# Reshaping a nanobody interface on an XRE family regulator

The target is an XRE family transcriptional regulator from Enterococcus, possibly a single domain of the full protein. Regulators of this family typically bind DNA through a helix-turn-helix fold. The binder is a nanobody, a single antibody domain that reaches its target mainly through three loops, CDR1, CDR2 and CDR3. Every structure described here, and every shift in binding, is a computed prediction and not a laboratory result.

Target sequence: MFNLLFTKKLRSKRSLEVREESKCKMVFDREKMLAHANEVLMSSLKGTELAKIMNMNVNQFYDYRNGSKKIEKARLETLIKFEKAYVYMLDKQKRTID

Starting nanobody sequence: QVQLVESGGGLVQAGGSLRLSCAASGSTGGLVRMGWYRQAPGKERELVAAIGLPNGDAYYADSVKGRFTISRDNAKNTVYLQMNSLKPEDTAVYYCAALDADTYELYWGQGTQVTVSS

Predicted structure:
Amino acid sequence: MFNLLFTKKLRSKRSLEVREESKCKMVFDREKMLAHANEVLMSSLKGTELAKIMNMNVNQFYDYRNGSKKIEKARLETLIKFEKAYVYMLDKQKRTID
Amino acid sequence: QVQLVESGGGLVQAGGSLRLSCAASGSTGGLVRMGWYRQAPGKERELVAAIGLPNGDAYYADSVKGRFTISRDNAKNTVYLQMNSLKPEDTAVYYCAALDADTYELYWGQGTQVTVSS
Repeated sequence: MFNLLFTKKLRSKRSLEVREESKCKMVFDREKMLAHANEVLMSSLKGTELAKIMNMNVNQFYDYRNGSKKIEKARLETLIKFEKAYVYMLDKQKRTID
Repeated sequence: QVQLVESGGGLVQAGGSLRLSCAASGSTGGLVRMGWYRQAPGKERELVAAIGLPNGDAYYADSVKGRFTISRDNAKNTVYLQMNSLKPEDTAVYYCAALDADTYELYWGQGTQVTVSS
């Protein structure tokens, strides 16, 4: 039996309360963003739901999920949309586990 | 409903190779994406490689790029993971996963152990 062990705490909100830590830059790591995007593509969440969260055309999302579009060639703007979906996915997984 | 059967795991020396197979059976017509996850003791499960079934586009985790190759045989409903230049840190239980986009279900195999000795 696999529990959804992908849940991780996202702690970005706390960094906004300390101005000195606002200089602790989030490093945009393309490889990490690609890993997160591929987790979204492998998830059991509905494509219509994810596309809405991402503000992405649903057919564009399905093209990534079925491999017609290469996520590895996606622009940063697109990967940021997948990061939003990734955070959404983690939140849904926490509620499912609880 | 889909059943996934993994095979090909085992014990291998560092630098060696293994080929994992994942055969899907049942109502497979809605499967659009398959992949391999792995989980080492005390670590979180991680996505290793994934492939889009209609078009064959592949993703690899950075830790396995250039060493692992995912491929598909749609006629056999089977996905393979060729693992070359294996390292002790590749030791884990490897799980096949398959996504059905018609039912929005993610199916999992029972896992196959890969052990790489130094």

Numbering simply counts along each chain, so it need not match standard antibody schemes.

## The site before any mutation

The target's surface here is mixed. One helix offers L34, A35, N38, L41 and M42, a largely greasy strip with a polar N in it. Beside it lies the loop around K46, and beyond that a polar, charged stretch: Y62, Y64, R65, N66, G67, S68, K70 and E72.

In the starting model, CDR1 lays V32 against the target's R65 and R33 against L41 and M42, with an R33 hydrogen bond to N38. CDR2 covers the helix with Y59 and the G67 to E72 stretch with N55 and D57. CDR3 sets L99 on M42 and R65, and Y104 beside K46. Framework K65 forms a salt bridge with the target's E31.

Each variant below is built on the template, the best design so far, and compared with it.

## Y104E

The first mutation is Y to E at position 104, in CDR3. In the template, Y104 lies against the target's K46 and hydrogen-bonds to Y62. The change swaps an aromatic ring for a shorter, negatively charged side chain.

The variant is computed to be unfavorable, and the template stays as it was. The model finds no pose for E104 that can be trusted, so there are no contacts from which to explain the result.

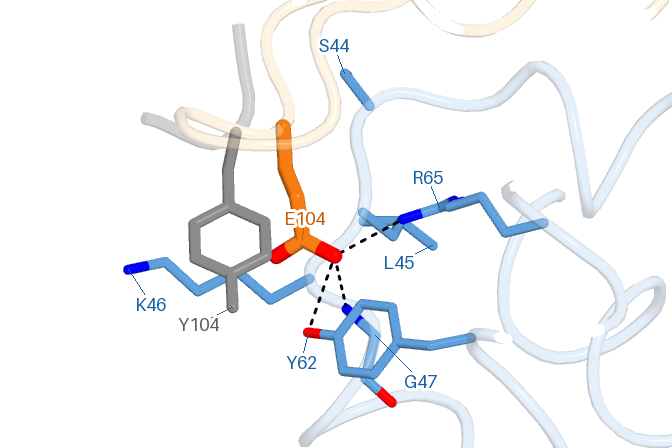
Y104E: the old Y104 is gray, the new E104 orange, and the target's S44, L45, K46, G47, Y62 and R65 blue. Throughout, dashed lines are the polar contacts of just the one model drawn; the text counts only contacts that most of the models share.

## M34A

The next mutation is M to A at position 34, in CDR1. M34 only grazes the target's M42, and A removes most of its side chain.

Predicted binding is weaker, so M34 is kept. A34 has no reliable placement in the model, and the slight contact made by M34 does not account for the loss.

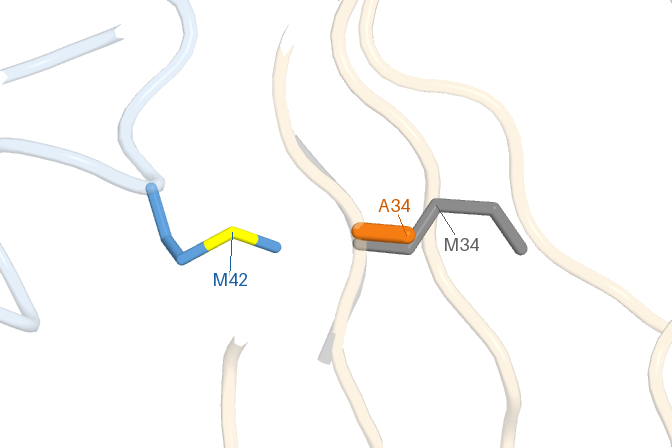
M34A: M34 in gray and A34 in orange, near the target's M42 in blue.

## L106I

Here L becomes I at position 106, in CDR3. L106 sits at the edge of the target's M42 and S44, touching both lightly. The two side chains are equal in size and greasiness but branch at different points.

The mutation is predicted to destabilize the complex, and L106 remains. No dependable pose emerges for I106. Since size and polarity are unchanged, shape is the likeliest culprit, though this is only an inference.

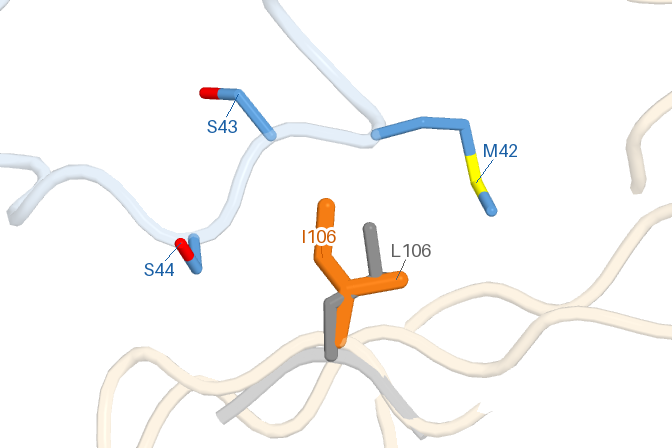
L106I: I106 (orange) laid onto the earlier pose of L106 (gray), with the target's M42, S43 and S44 in blue.

## A50M, D57K and Y104W

Three mutations come together: A to M at position 50 and D to K at position 57, both in CDR2, and Y to W at position 104 in CDR3. In the template, A50 rests on the target's M42. D57 lies against K70 but also close to E72, whose negative charge matches its own. Y104 covers K46 and bonds to Y62.

The combination is computed to be unfavorable, and none of it is carried forward. The model offers no trustworthy position for any of the three new side chains. K57 may repel the target's K70, and M50 and W104 both add bulk, but the variant cannot show which change does the harm.

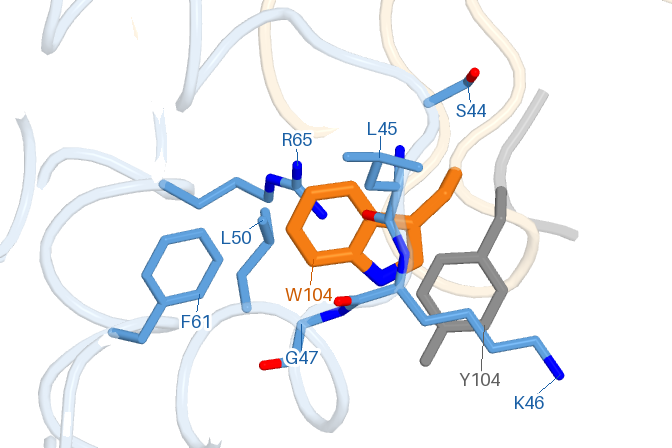
Y104W: W104 (orange) laid onto the earlier pose of Y104 (gray), with the target's S44, L45, K46, G47, L50, F61 and R65 in blue.

## P54K

Position 54, in CDR2, changes from P to K. P54 rests against the target's N66, offering a rigid, nonpolar ring to a polar residue.

Predicted binding is much stronger, and K54 enters the template. K54 still lies against N66 and adds a hydrogen bond between the two backbones. Elsewhere, R33 gains a hydrogen bond to the backbone of the target's Y64. A likely reason is that K, flexible and polar, suits this stretch better than a stiff proline.

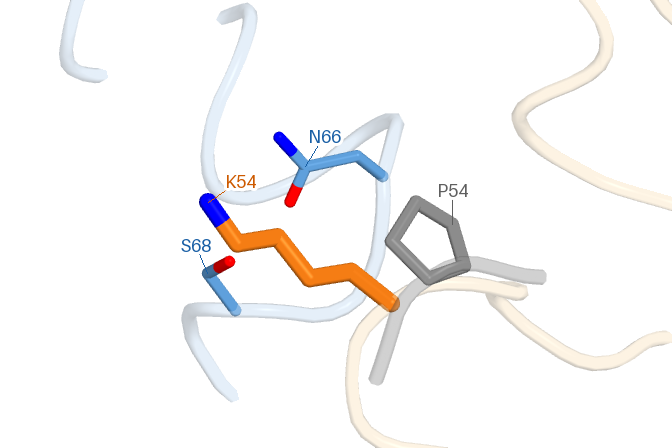
P54K: P54 in gray and K54 in orange, beside the target's N66 and S68 in blue.

## G52V

With K54 in place, G becomes V at position 52, also in CDR2. G52 has no side chain and only skims the target's N66 and G67.

The variant is predicted to bind more weakly than the template, so G52 stays. V52 does settle against G67, while K54 gains a hydrogen bond to S68 and N55 one to the backbone of G67. In exchange, V32 loses its contact with N66, R33 its hydrogen bond to N38, and K54 its backbone bond to N66. The losses may outweigh the gains, but the contacts alone do not settle it.

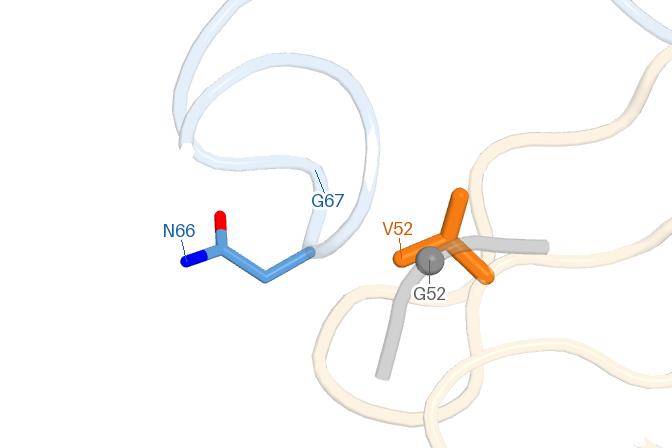
G52V: G52 in gray and V52 in orange, near the target's N66 and G67 in blue.

## L53I, D57Y and Y59T

This variant changes three CDR2 residues: L to I at position 53, D to Y at position 57 and Y to T at position 59. L53 brushes the target's N66, D57 lies on G67 and K70, and Y59 covers A35 and N38 on the helix.

Together they are predicted to destabilize the complex badly, and all three are dropped. None of the new residues has a pose worth trusting. T59 is much smaller than Y and has no ring, so lost cover over the helix may contribute, but the three effects cannot be separated.

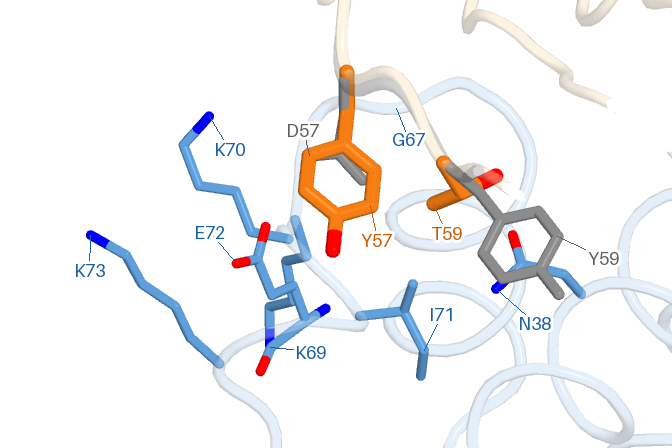
D57Y and Y59T: the new side chains (orange) laid onto the earlier pose (gray), with the target's N38, G67, K69, K70, I71, E72 and K73 in blue.

## D57N

Position 57 now changes alone, from D to N. The two side chains are nearly the same size, but N is neutral. D57 rests on the target's G67 and K70, and in the starting model it also sits near the negative E72.

The mutation is computed to be favorable, so N57 joins K54 in the template. N57 keeps both contacts and adds a hydrogen bond to the backbone of G67. Removing a negative charge from the neighborhood of E72 probably helps as well.

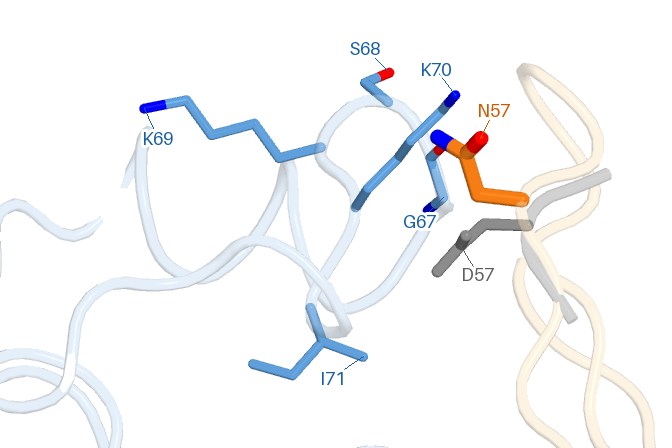
D57N: D57 in gray and N57 in orange, with the target's G67, S68, K69, K70 and I71 in blue.

## L106D

L becomes D at position 106 in CDR3. L106 still makes only light contact with the target's M42 and S44, and the mutation replaces a greasy side chain with a charged one.

Predicted binding is far weaker, and L106 is retained. D106 cannot be placed with confidence. A negative charge beside the nonpolar M42 is a plausible cause.

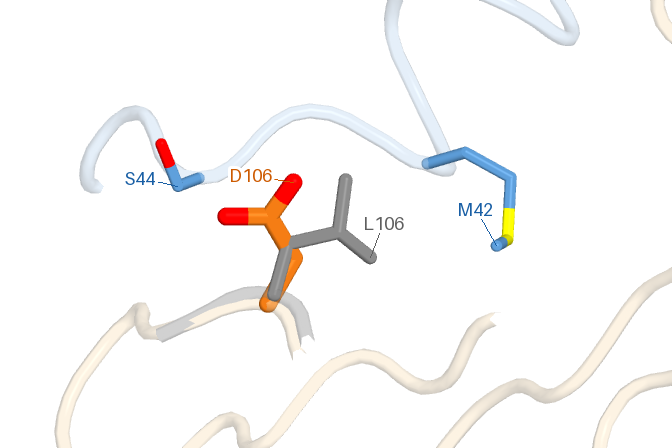
L106D: D106 (orange) laid onto the earlier pose of L106 (gray), with the target's M42 and S44 in blue.

## G52Q, L53F and Y59N

Three CDR2 residues change: G to Q at position 52, L to F at position 53 and Y to N at position 59. G52 skims the target's R65, N66 and G67. L53 shares a backbone-to-backbone hydrogen bond with N66. Y59 covers L34, A35 and N38.

The set is computed to be strongly unfavorable, and the template does not change. All three new residues lack a credible pose. N59 gives up an aromatic ring over a partly greasy surface, which may matter, but the added bulk of Q52 and F53 could be just as costly.

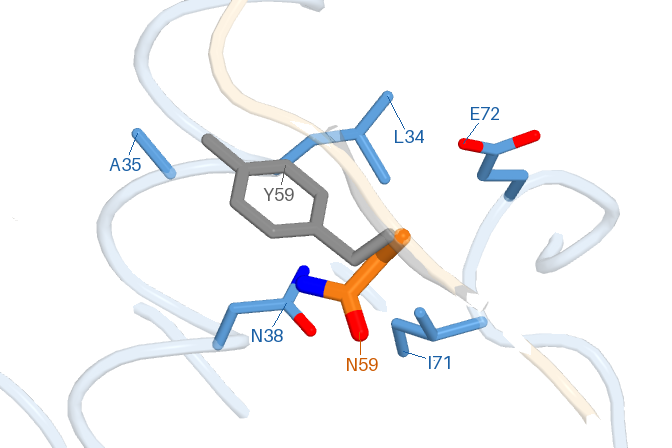
Y59N: N59 (orange) laid onto the earlier pose of Y59 (gray), with the target's L34, A35, N38, I71 and E72 in blue.

## Y59M

Position 59 is now tested alone, with Y changed to M. Y59 lies across the target's L34, A35 and N38. M is also large and greasy, but has neither ring nor hydroxyl.

The variant is predicted to destabilize the complex severely, so Y59 stays. M59 has no trustworthy pose. Because nothing else changes, the loss belongs to this position, and it suggests that greasiness alone cannot replace the aromatic, partly polar Y.

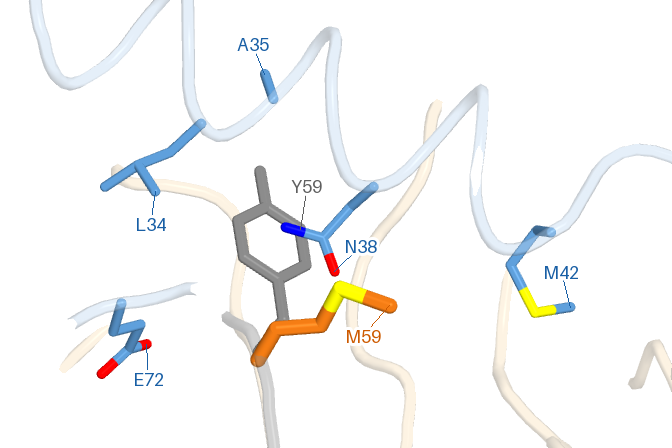
Y59M: M59 (orange) laid onto the earlier pose of Y59 (gray), with the target's L34, A35, N38, M42 and E72 in blue.

## Y104E, on the current template

Y to E at position 104 returns, now alongside K54 and N57. Y104 here lies against the target's K46, with no hydrogen bond to Y62.

Predicted binding is essentially unchanged, and the template keeps Y104. This time E104 has a clear place: it stays against K46 and hydrogen-bonds to Y62 and to the backbone of G47. A negative side chain suits the positive K46, but the lost ring may cancel that benefit.

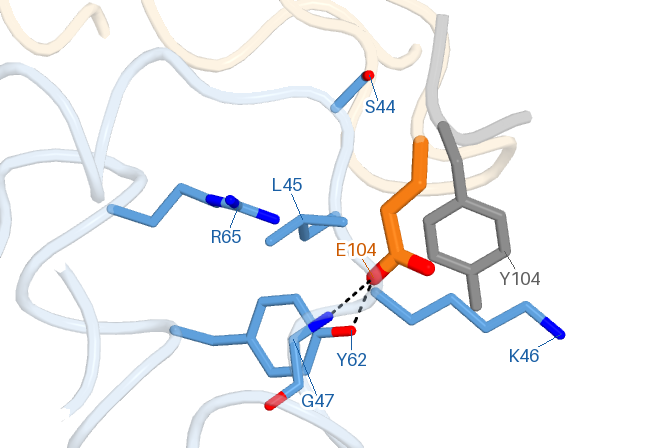
Y104E on the K54 and N57 template: Y104 in gray and E104 in orange, with the target's S44, L45, K46, G47, Y62 and R65 in blue.

## M34A, on the current template

M to A at position 34 is also repeated. M34 still only grazes the target's M42.

The change is computed to be neutral, and M34 remains. A34 makes the same faint contact, so there is probably little here to lose.

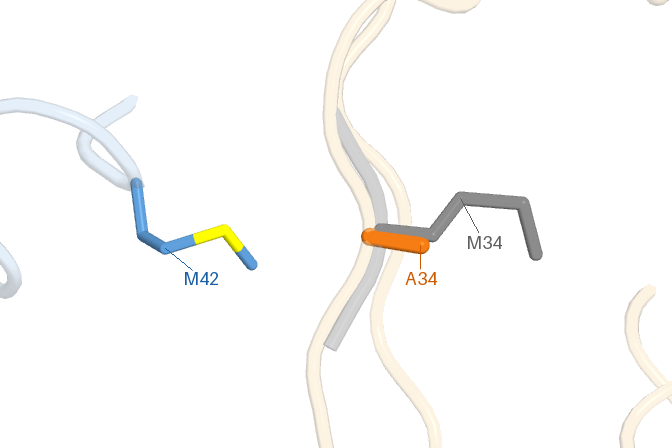
M34A on the K54 and N57 template: M34 in gray and A34 in orange, near the target's M42 in blue.

## V32A

In CDR1, V becomes A at position 32. V32 rests on the target's R65 and N66, and A is a smaller nonpolar residue.

The complex is predicted to be about as stable as before, and V32 is kept. A32 holds its contact with N66 but loses the one with R65, which suggests that the latter contributes little.

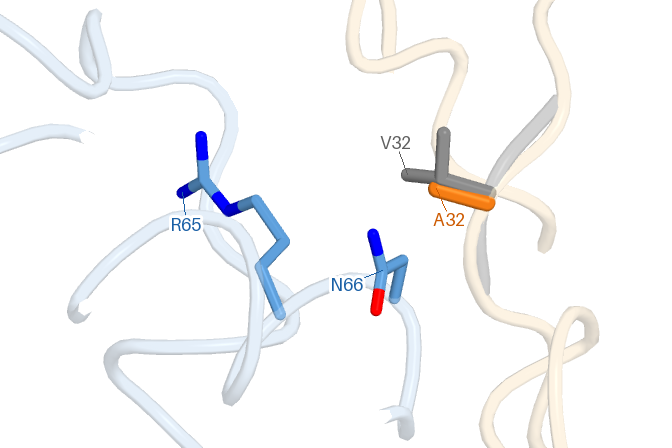
V32A: V32 in gray and A32 in orange, with the target's R65 and N66 in blue.

## G35D, L99I and Y104F

Three mutations span two loops: G to D at position 35 in CDR1, and L to I at position 99 and Y to F at position 104 in CDR3. G35 just reaches the target's M42, L99 covers M42 and R65, and Y104 lies on K46.

The variant is computed to be highly unfavorable, and nothing is carried forward. No reliable pose exists for the new residues. D35 would bring a charge close to the nonpolar M42, a reasonable suspect, but the blame cannot be assigned within the set.

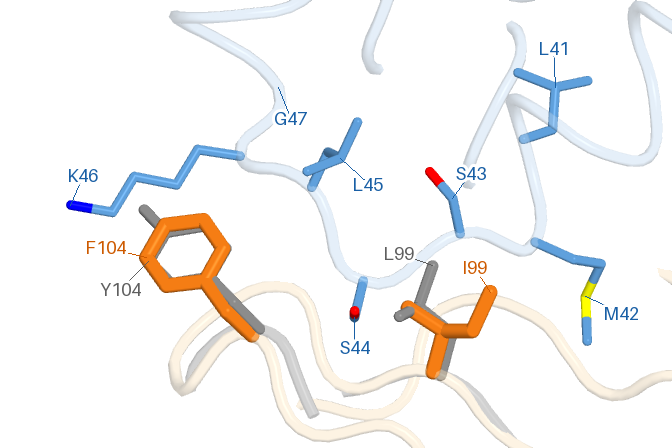
L99I and Y104F: the new side chains (orange) laid onto the earlier pose (gray), with the target's L41, M42, S43, S44, L45, K46 and G47 in blue.

## M34A, G52V and Y104E

Three mutations seen before are combined: M to A at position 34, G to V at position 52 and Y to E at position 104. In the template, M34 grazes the target's M42, G52 skims R65, N66 and G67, and Y104 lies on K46.

Predicted binding is stronger, and all three enter the template. V52 rests on G67, and A34 touches M42 as lightly as M34 did. E104 contacts K46 and Y62, hydrogen-bonds to Y62 and to the backbone of G47, and forms a salt bridge with R65. K54 gains contact with G67 and a hydrogen bond to S68, while L47 reaches E39. Against this, V32 loses R65, R33 its bond to N38, and L53 its backbone bond to N66. The new salt bridge may help, but the gain belongs to the combination.

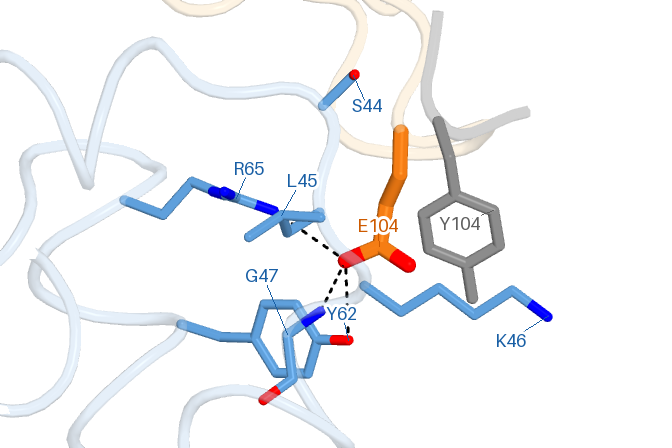
Y104E, from the variant that also carries M34A and G52V: Y104 in gray and E104 in orange, with the target's S44, L45, K46, G47, Y62 and R65 in blue.

## The best design

The last template is the best design overall, with predicted binding far stronger than the start. It carries A34, V52, K54, N57 and E104.

Final nanobody sequence: QVQLVESGGGLVQAGGSLRLSCAASGSTGGLVRAGWYRQAPGKERELVAAIVLKNGNAYYADSVKGRFTISRDNAKNTVYLQMNSLKPEDTAVYYCAALDADTEELYWGQGTQVTVSS

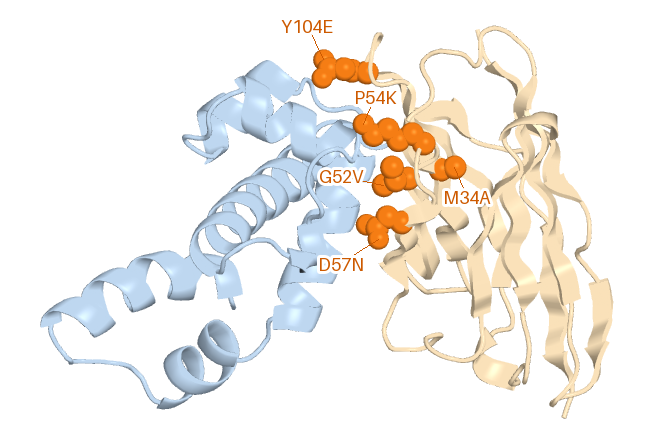
The whole final complex, with the target in pale blue, the nanobody in pale orange, and the side chains that differ from the start as orange spheres.

## What this target wants from a binder

Over the helix, the predictions favor keeping Y59. It covers A35 and N38, and even the greasy M is a poor substitute; T and N also fail, though only in company. Nearby, L106 faces M42 and should stay L: I is predicted to be worse, and the charged D far worse. L99 also covers M42, but its replacement was tried only within a group, so its own importance is less certain.

Along the stretch from N66 to E72, polar side chains look best. K at 54 brings the clearest single gain, and neutral N at 57 improves on D. In the final model, N57 hydrogen-bonds to E72. K and Y at 57 appear only in failed combinations, so the case against them is weaker.

Near K46 and R65, an acid at 104 can work, but its value depends on its surroundings: alone, E104 is predicted to be harmful on the first template and neutral on a later one. V52 depends on context too, being unfavorable alone and acceptable in the final combination. Positions 32 and 34 tolerate A on the improved template, so they seem to carry little of the interface.

The predictions therefore favor an aromatic Y on the helix, a greasy L facing M42, and polar or suitably charged side chains around the loops. They advise against placing a charge beside M42, and against assuming that a mutation will behave the same way on every template.